Designing a nanobody against plastocyanin

The surface this nanobody covers on plastocyanin, a copper-containing electron carrier, is made almost entirely of loops. An acidic stretch runs along part of it, with leucine, proline and histidine side chains offering places to pack. The target comes from the fern Dryopteris crassirhizoma.

Target sequence: AKVEVGDEVGNFKFYPDSITVSAGEAVEFTLVGETGHNIVFDIPAGAPGTVASELKAASMDENDLLSEDEPSFKAKVSTPGTYTFYCTPHKSANMKGTLTVK

Starting nanobody: QVQLVETGGGLVQAGGSLRLSCATSGFNIRFYMLGWYRQAPGKERELVASIFDGDYIKYADSVKGRFTISRDNAKNTISLEMNSLKPDDTAVYYCNIRGGIRGRRNNWGQGTQVTVSS

Computed backbone of the complex, before any changes:
């Protein structure tokens, strides 16, 4: 699966912002435009430790940012469920998305 | 090659003003979190202000209302305007850039001394 992160006009959005994949299927996030972004998964309250670890591994660090030199990041989540993700510096601007793993 | 060079430090009396500038080269600053940090003797380095695209600006509580961070993407510079300076602002001030993947981009300048006399 492929997700564009940002766009050429500077909107803070994921395209698409809702994606469905099979367990363990990679999602490739690719930067578009002139602004850095990252991808961080929310960890649901009460998530099992294995799921929490999986979501942390699928996330960039809060200080990471995609750039023209490193424009892509791959995430994999194997445990079925619906998970949300966001861009850290643009979370307050509602730069968020949803990953459904079947 | 990434380079960050701070200028504008010096000695100033309490209540005075200084403007720090950070000249950057080797990268496009639009893609990165930009910041000023400071370190006083015997203390940990601390965030003073950070700026990123999309109206993302943060300040340490101790400097809010007195300091202003800005950037100039065309000149690849980051600035810190410091007003109403206090002796407690005495420190070495560092320009910082953060980003990349798995911490690949975390670069610091050599620092500029700011000394505020009472």
């Amino acid at each position: 699966a492929k997700v564009e992160v940002g766009d050429e006009v500077g909107n803070f959005k994921f395209y698409p912002d809702s994606i469905t994949v099979s367990a363990g299927e990679a999602v490739e996030f690719t930067l578009v435009g002139e602004t850095g972004h990252n991808i961080v998964f929310d960890i649901p309250a009460g998530a099992p430790g294995t799921v929490a670890s999986e979501l942390k591994a699928a996330s960039m660090d809060e200080n990471d940012l995609l750039s023209e030199d490193e424009p892509s990041f791959k995430a994999k989540v194997s445990t079925p469920g619906t998970y949300t993700f966001y861009c850290t510096p643009h979370k307050s601007a509602n730069m968020k998305g949803t990953l459904t793993v079947k | 090659q990434v380079q960050l060079v701070e200028t504008g430090g010096g000695l100033v009396q309490a209540g005075g003003s200084l403007r720090l500038s950070c000249a950057t080269s080797g990268f496009n600053i639009r893609f990165y979190m930009l910041g000023w940090y400071r370190q006083a003797p015997g203390k940990e380095r601390e965030l003073v202000a950070s700026i990123f695209d999309g109206d993302y600006i943060k300040y340490a509580d101790s400097v809010k209302g007195r300091f202003t961070i800005s950037r100039d993407n065309a000149k690849n510079t980051i600035s810190l305007e410091m007003n109403s300076l206090k002796p407690d602002d005495t420190a070495v001030y560092y320009c910082n850039i953060r980003g990349g993947i798995r911490g690949r981009r975390n670069n610091w300048g050599q620092g500029t001394q700011v000394t505020v006399s009472s």

Residues are numbered sequentially along each chain, not by an antibody scheme. At the outset, the binder's CDR1 lies around target Glu34 and Ser67, CDR2 around Thr35, Pro89 and His90, and CDR3 along Asp64 to Glu70. All structures and effects here are a model's predictions, plausible but unverified by experiment. Each mutant is compared with the parent, the best design up to that point.

1. What does F31V do to binding? It is predicted to weaken it greatly. In the parent, Phe31 of CDR1 rests against target Leu31, Glu34, Thr35, Ser67 and Glu68. With valine the model finds no reliable placement for the binder, perhaps because so short a side chain cannot bridge those loops. Phe31 stays.

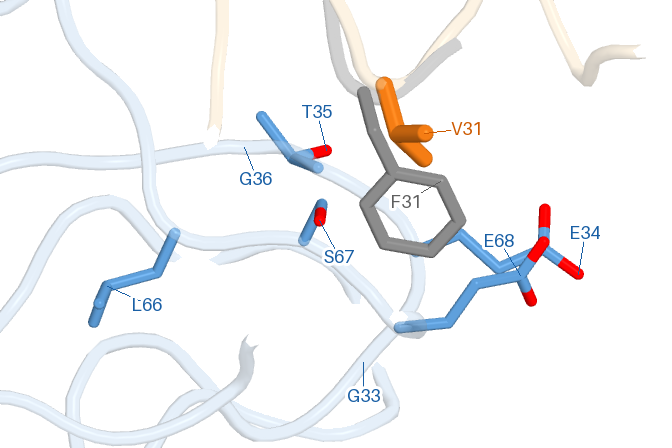
F31V beside target Glu34, Thr35, Ser67 and Glu68, with the old side chain gray, the new one orange and the target's residues blue. These views use one predicted model apiece and draw its polar contacts as dashes; the text counts only contacts that most of the models share.

2. Is the effect of F31L on affinity enhancing, neutral or detrimental? Strongly detrimental, by prediction. Leucine reaches farther than valine and is similarly greasy, yet the complex again has no dependable arrangement. Hydrophobicity alone apparently cannot replace the flat ring, so the parent stands.

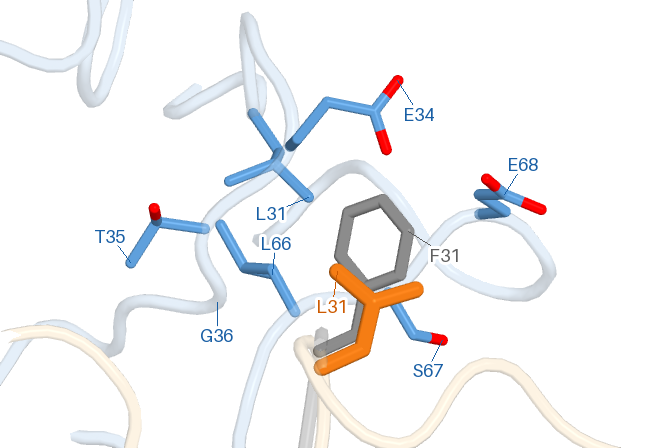
F31L among target Leu31, Glu34, Thr35 and Ser67.

3. Is F31H likely to strengthen binding? No, it probably weakens it a great deal. Histidine supplies a flat ring, but a smaller, more polar one, and the docking remains uncertain. We keep phenylalanine.

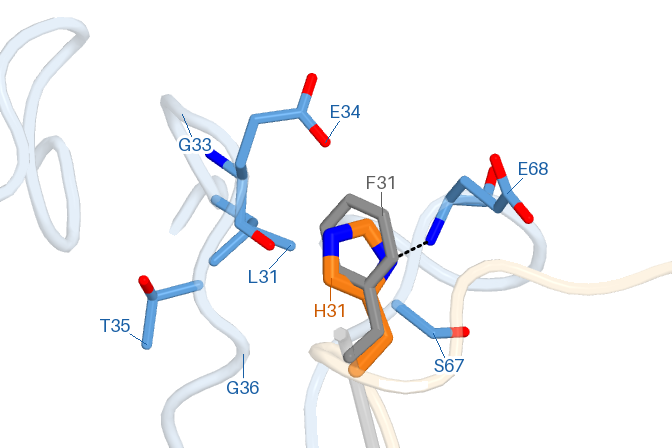
F31H near target Leu31, Thr35 and Glu68.

4. Does F31Y improve complementarity with the target? No, predicted binding is about unchanged. Tyrosine preserves the phenylalanine's contacts and also reaches target Gly36. A six-membered aromatic ring seems to be what matters, but with nothing gained, the parent remains.

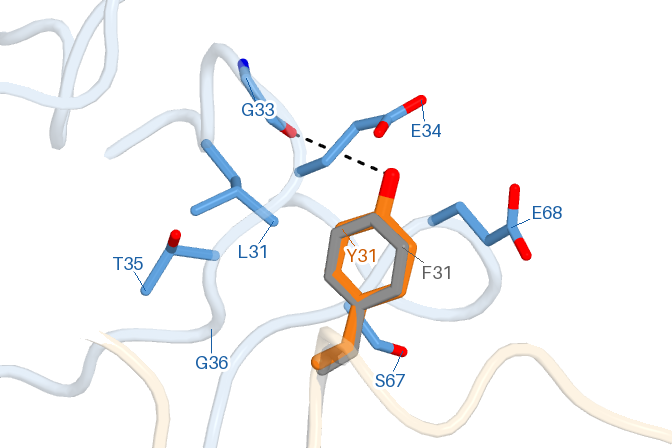
F31Y with target Leu31, Thr35, Gly36 and Ser67.

5. Does G100Y confer improved recognition? Yes, modelled recognition improves. Gly100 in CDR3 made a backbone-to-backbone hydrogen bond with target Leu65, whereas the backbone of Tyr100 bonds to Asp64. Elsewhere, binder Met33 settles against Asn63 and Leu65, and Arg30 gains a backbone bond with Gly36, while CDR2 loses packing at Thr35 and His90. The benefit may come from this reseating, since the new ring has no evident partner. This mutant becomes the parent.

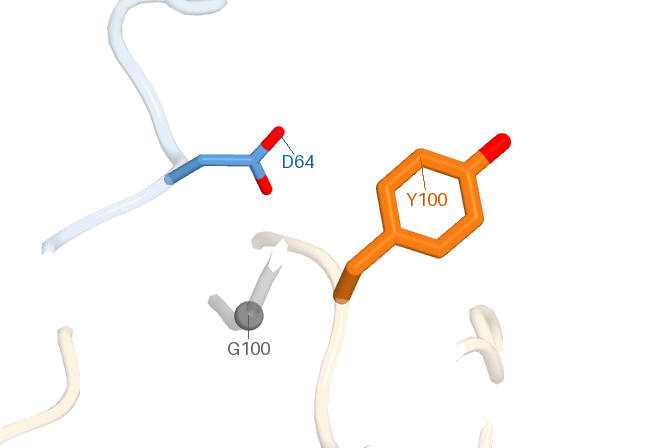
G100Y near target Asp64, with the old binder laid onto the new pose.

6. After R98L, does binding go down? No, it is predicted to go up. Arg98 in CDR3 both hydrogen-bonded to target Asn63 and lay against it, and leucine keeps only the packing. Perhaps that bond did not repay the cost of drawing a large polar group out of water. Leu98 is carried forward.

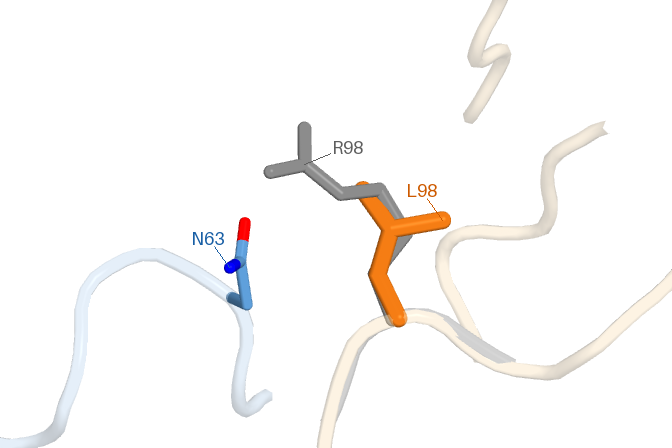
R98L beside target Asn63.

7. What does F31H do in this new parent? It sharply weakens predicted binding. This time histidine has a definite position, bonding to the backbones of target Glu34 and Glu68, but it lacks phenylalanine's packing against Leu31 and Glu34. Polar bonds appear to be poor compensation, and Phe31 stays.

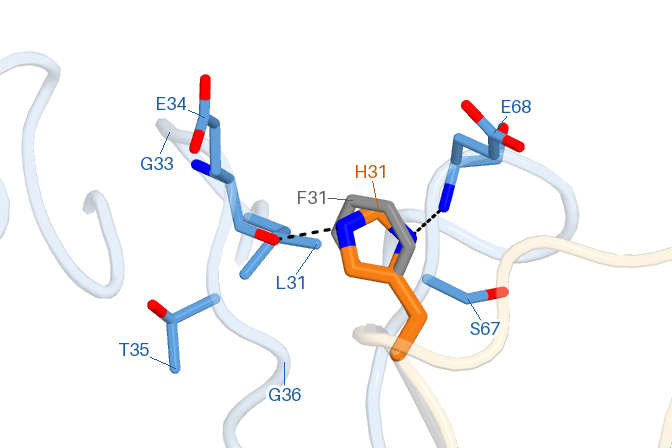
F31H among target Leu31, Glu34, Ser67 and Glu68.

8. How should we classify F31Y in this background? As neutral, according to the model. The ring retains all of phenylalanine's partners and adds a hydrogen bond to the backbone of target Gly33. The hydroxyl fits without bringing a clear return, so the parent is unchanged.

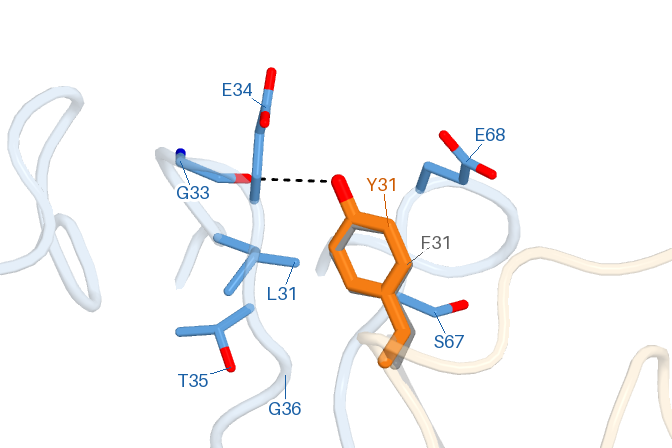
F31Y near target Leu31, Gly33, Glu34 and Glu68.

9. Is L98H likely to strengthen binding? No, a large loss is expected. Leucine lay against target Asn63, but with histidine the binder finds no trustworthy fit. A rigid, polar ring may be hard to accommodate here. We retain Leu98.

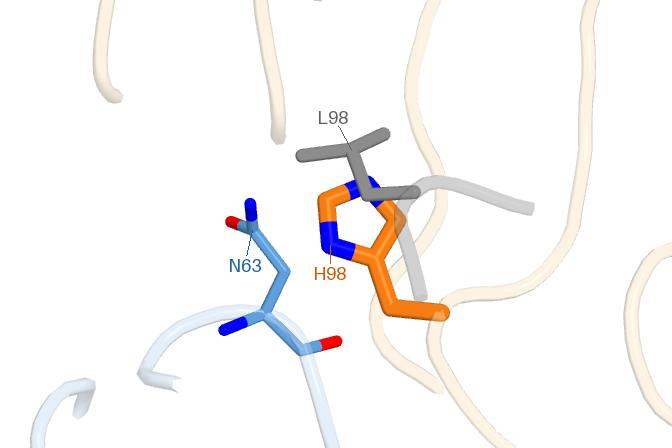
L98H beside target Asn63.

10. Does L98K improve the fit to the target? No, computed binding stays about level. Lysine also packs against Asn63, presumably through its hydrocarbon stem, so positive charge is tolerated. Binder Arg105 gains a salt bridge with target Asp64, Tyr56 leaves Thr88, and Asp53 bonds to His90 through its backbone instead of its side chain. Leucine stays.

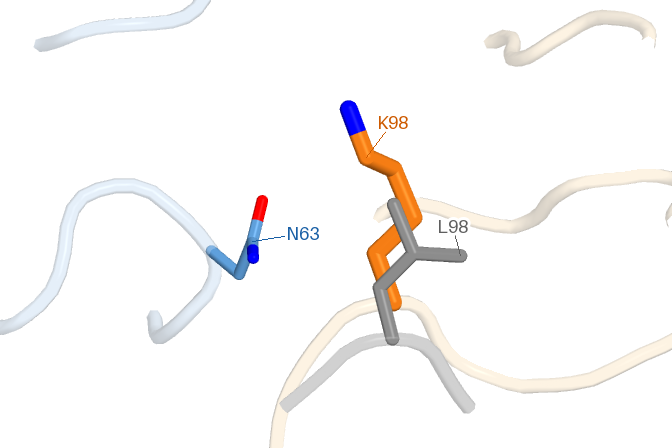
L98K beside target Asn63.

11. Does Y32S improve recognition of the target? No, predicted recognition is much worse. Tyr32 in CDR1 leaned on target Ser67 and hydrogen-bonded to it, while serine only grazes Leu65. The hydroxyl survives, but the reach and bulk of the ring are gone, which probably explains the loss. Tyr32 is kept.

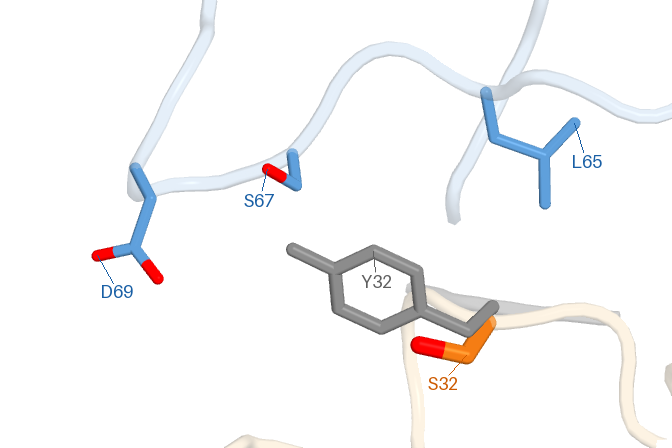
Y32S near target Leu65, Ser67 and Asp69.

12. Does binding fall with F52Y? No, in the model it rises. Phe52 in CDR2 sat against target Gly36, Leu65, Pro89 and His90. Tyrosine holds on to Leu65, Pro89 and His90, picks up Thr35, and hydrogen-bonds to the Gly36 backbone. The hydroxyl seems to find a useful partner without displacing the ring. This is our new parent.

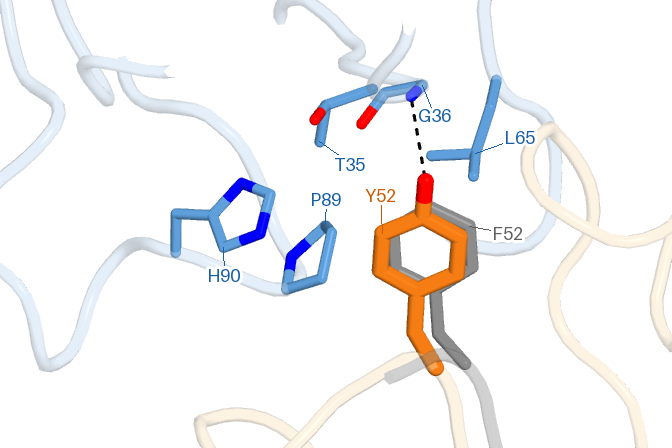
F52Y among target Thr35, Gly36, Leu65, Pro89 and His90.

13. What happens to binding with M33T? It is predicted to drop steeply. Met33 in CDR1 stretches among target Asn63, Leu65, Thr88 and Pro89, whereas threonine just brushes Leu65, probably leaving a gap. The bonds from binder Asn28 to Glu68 and from Asp53 to His90 also disappear, and a new salt bridge from Arg105 to Asp64 does not make up for it. Met33 remains.

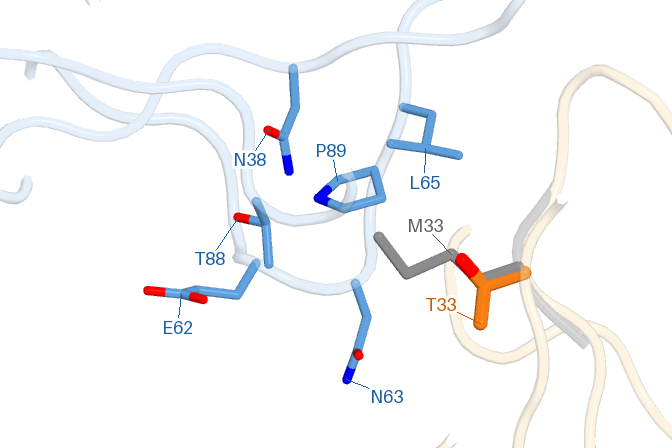
M33T near target Asn63, Leu65, Thr88 and Pro89.

14. Is L98T enhancing, neutral or detrimental? The prediction is markedly detrimental. Threonine still touches target Asn63 and even bonds to its backbone, but binder Asn28, Tyr32 and Asp53 lose their hydrogen bonds to Glu68, Ser67 and His90. A short side chain branched close to the backbone may shift how the whole binder sits. Leu98 stays.

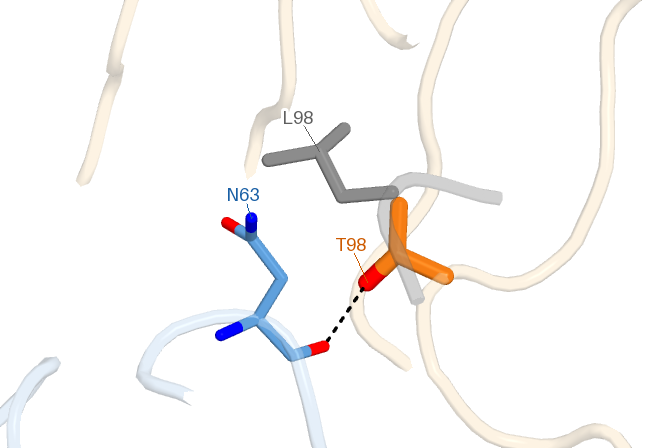
L98T beside target Asn63.

15. Is M33D likely to tighten the complex? No, it probably loosens it severely, and the model cannot settle on a binding mode. Aspartate is too short to be expected to reproduce methionine's packing against target Leu65 and Pro89, and it brings negative charge to an already acidic neighbourhood. We keep the parent.

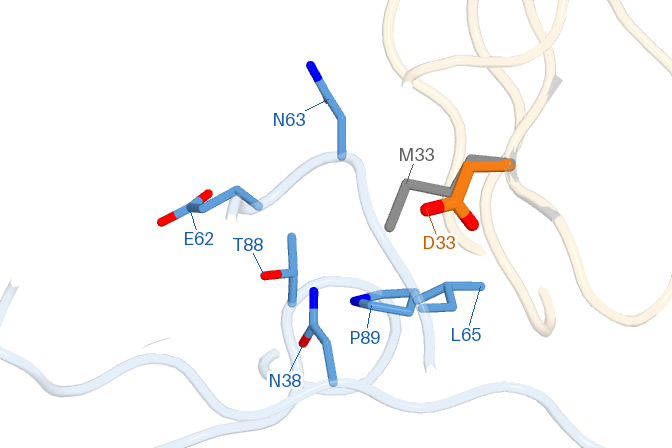
M33D laid onto the earlier design's pose, near target Glu62, Asn63, Leu65 and Pro89.

16. Does I101V improve complementarity? No, predicted binding holds steady. Ile101 in CDR3 touched target Leu66 and Glu70 in the starting design, but it has no lasting contact in this parent, and neither does valine. Binder Tyr32 loses its hydrogen bond to Ser67 at no evident cost, hinting that its bulk matters more than that bond. Ile101 remains.

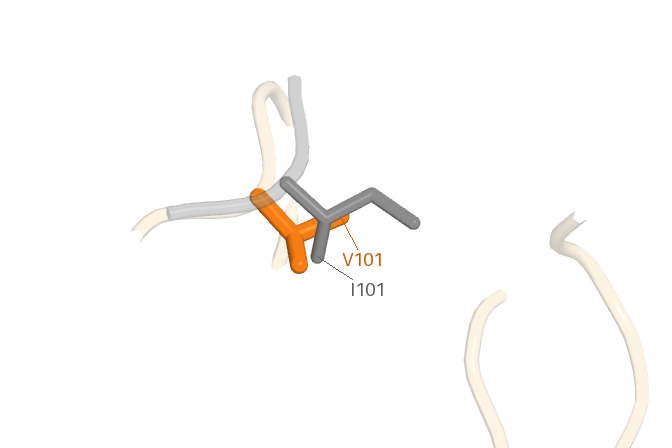
I101V, with no target residue close enough to be drawn.

17. Does D55F confer better recognition? Yes, recognition is predicted to improve. Asp55 in CDR2 only skimmed target Phe12, Pro89 and Ser92, while phenylalanine lies against Phe12, His90 and Ala93. A nonpolar ring plausibly suits this partly aromatic patch better than a carboxylate does. The substitution is kept.

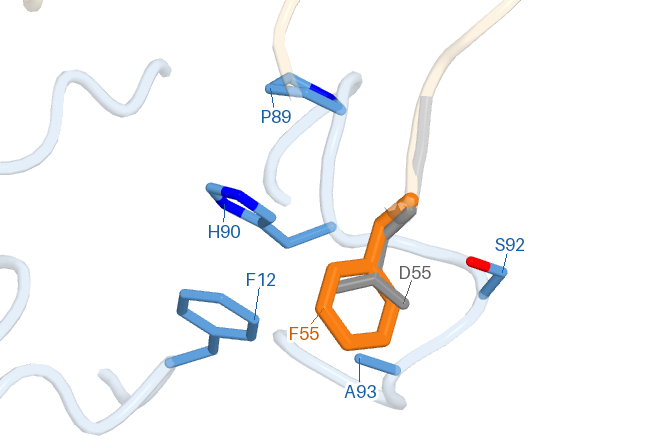
D55F with target Phe12, Pro89, His90, Ser92 and Ala93.

The best design overall is therefore F52Y+D55F+R98L+G100Y. The model places it on the target with confidence and predicts it to bind far better than the starting nanobody.

Final sequence: QVQLVETGGGLVQAGGSLRLSCATSGFNIRFYMLGWYRQAPGKERELVASIYDGFYIKYADSVKGRFTISRDNAKNTISLEMNSLKPDDTAVYYCNILGYIRGRRNNWGQGTQVTVSS

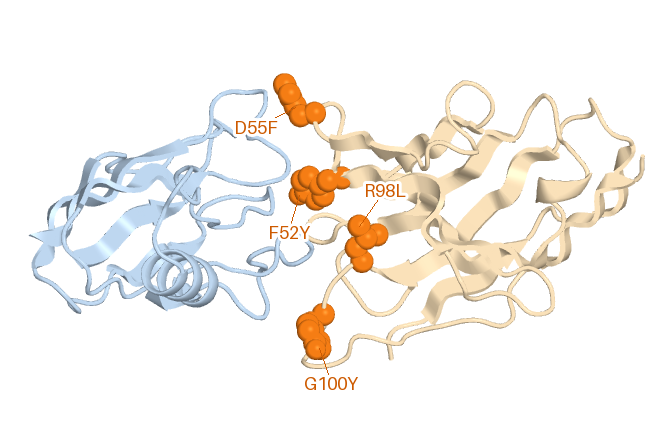
The final complex, with the target pale blue, the binder pale orange and the side chains that differ from the start as orange spheres.

So what does this target want from a binder? Despite its acidity, the predictions mostly favor well-fitted packing. In CDR1, they favor phenylalanine or tyrosine at 31 between the Glu34 and Ser67 loops, tyrosine at 32 reaching Ser67, and the long, nonpolar methionine at 33 against Leu65 and Pro89. In CDR2, they favor tyrosine at 52, bonding to the Gly36 backbone, and phenylalanine at 55 against Phe12 and His90, with Tyr56 covering Thr88 and Pro89. In CDR3, position 98 does best with leucine or lysine against Asn63, and tyrosine is preferred to glycine at 100. Binder Asn28, Asp53 and Arg102 add polar links to target Glu68, His90 and Asp69, though these positions go untested.

The predictions argue against aliphatic side chains or histidine at 31, serine at 32, short polar or acidic residues at 33, and histidine or threonine at 98. They favor an added hydrogen bond only where the surrounding packing survives, and even there it does not always pay.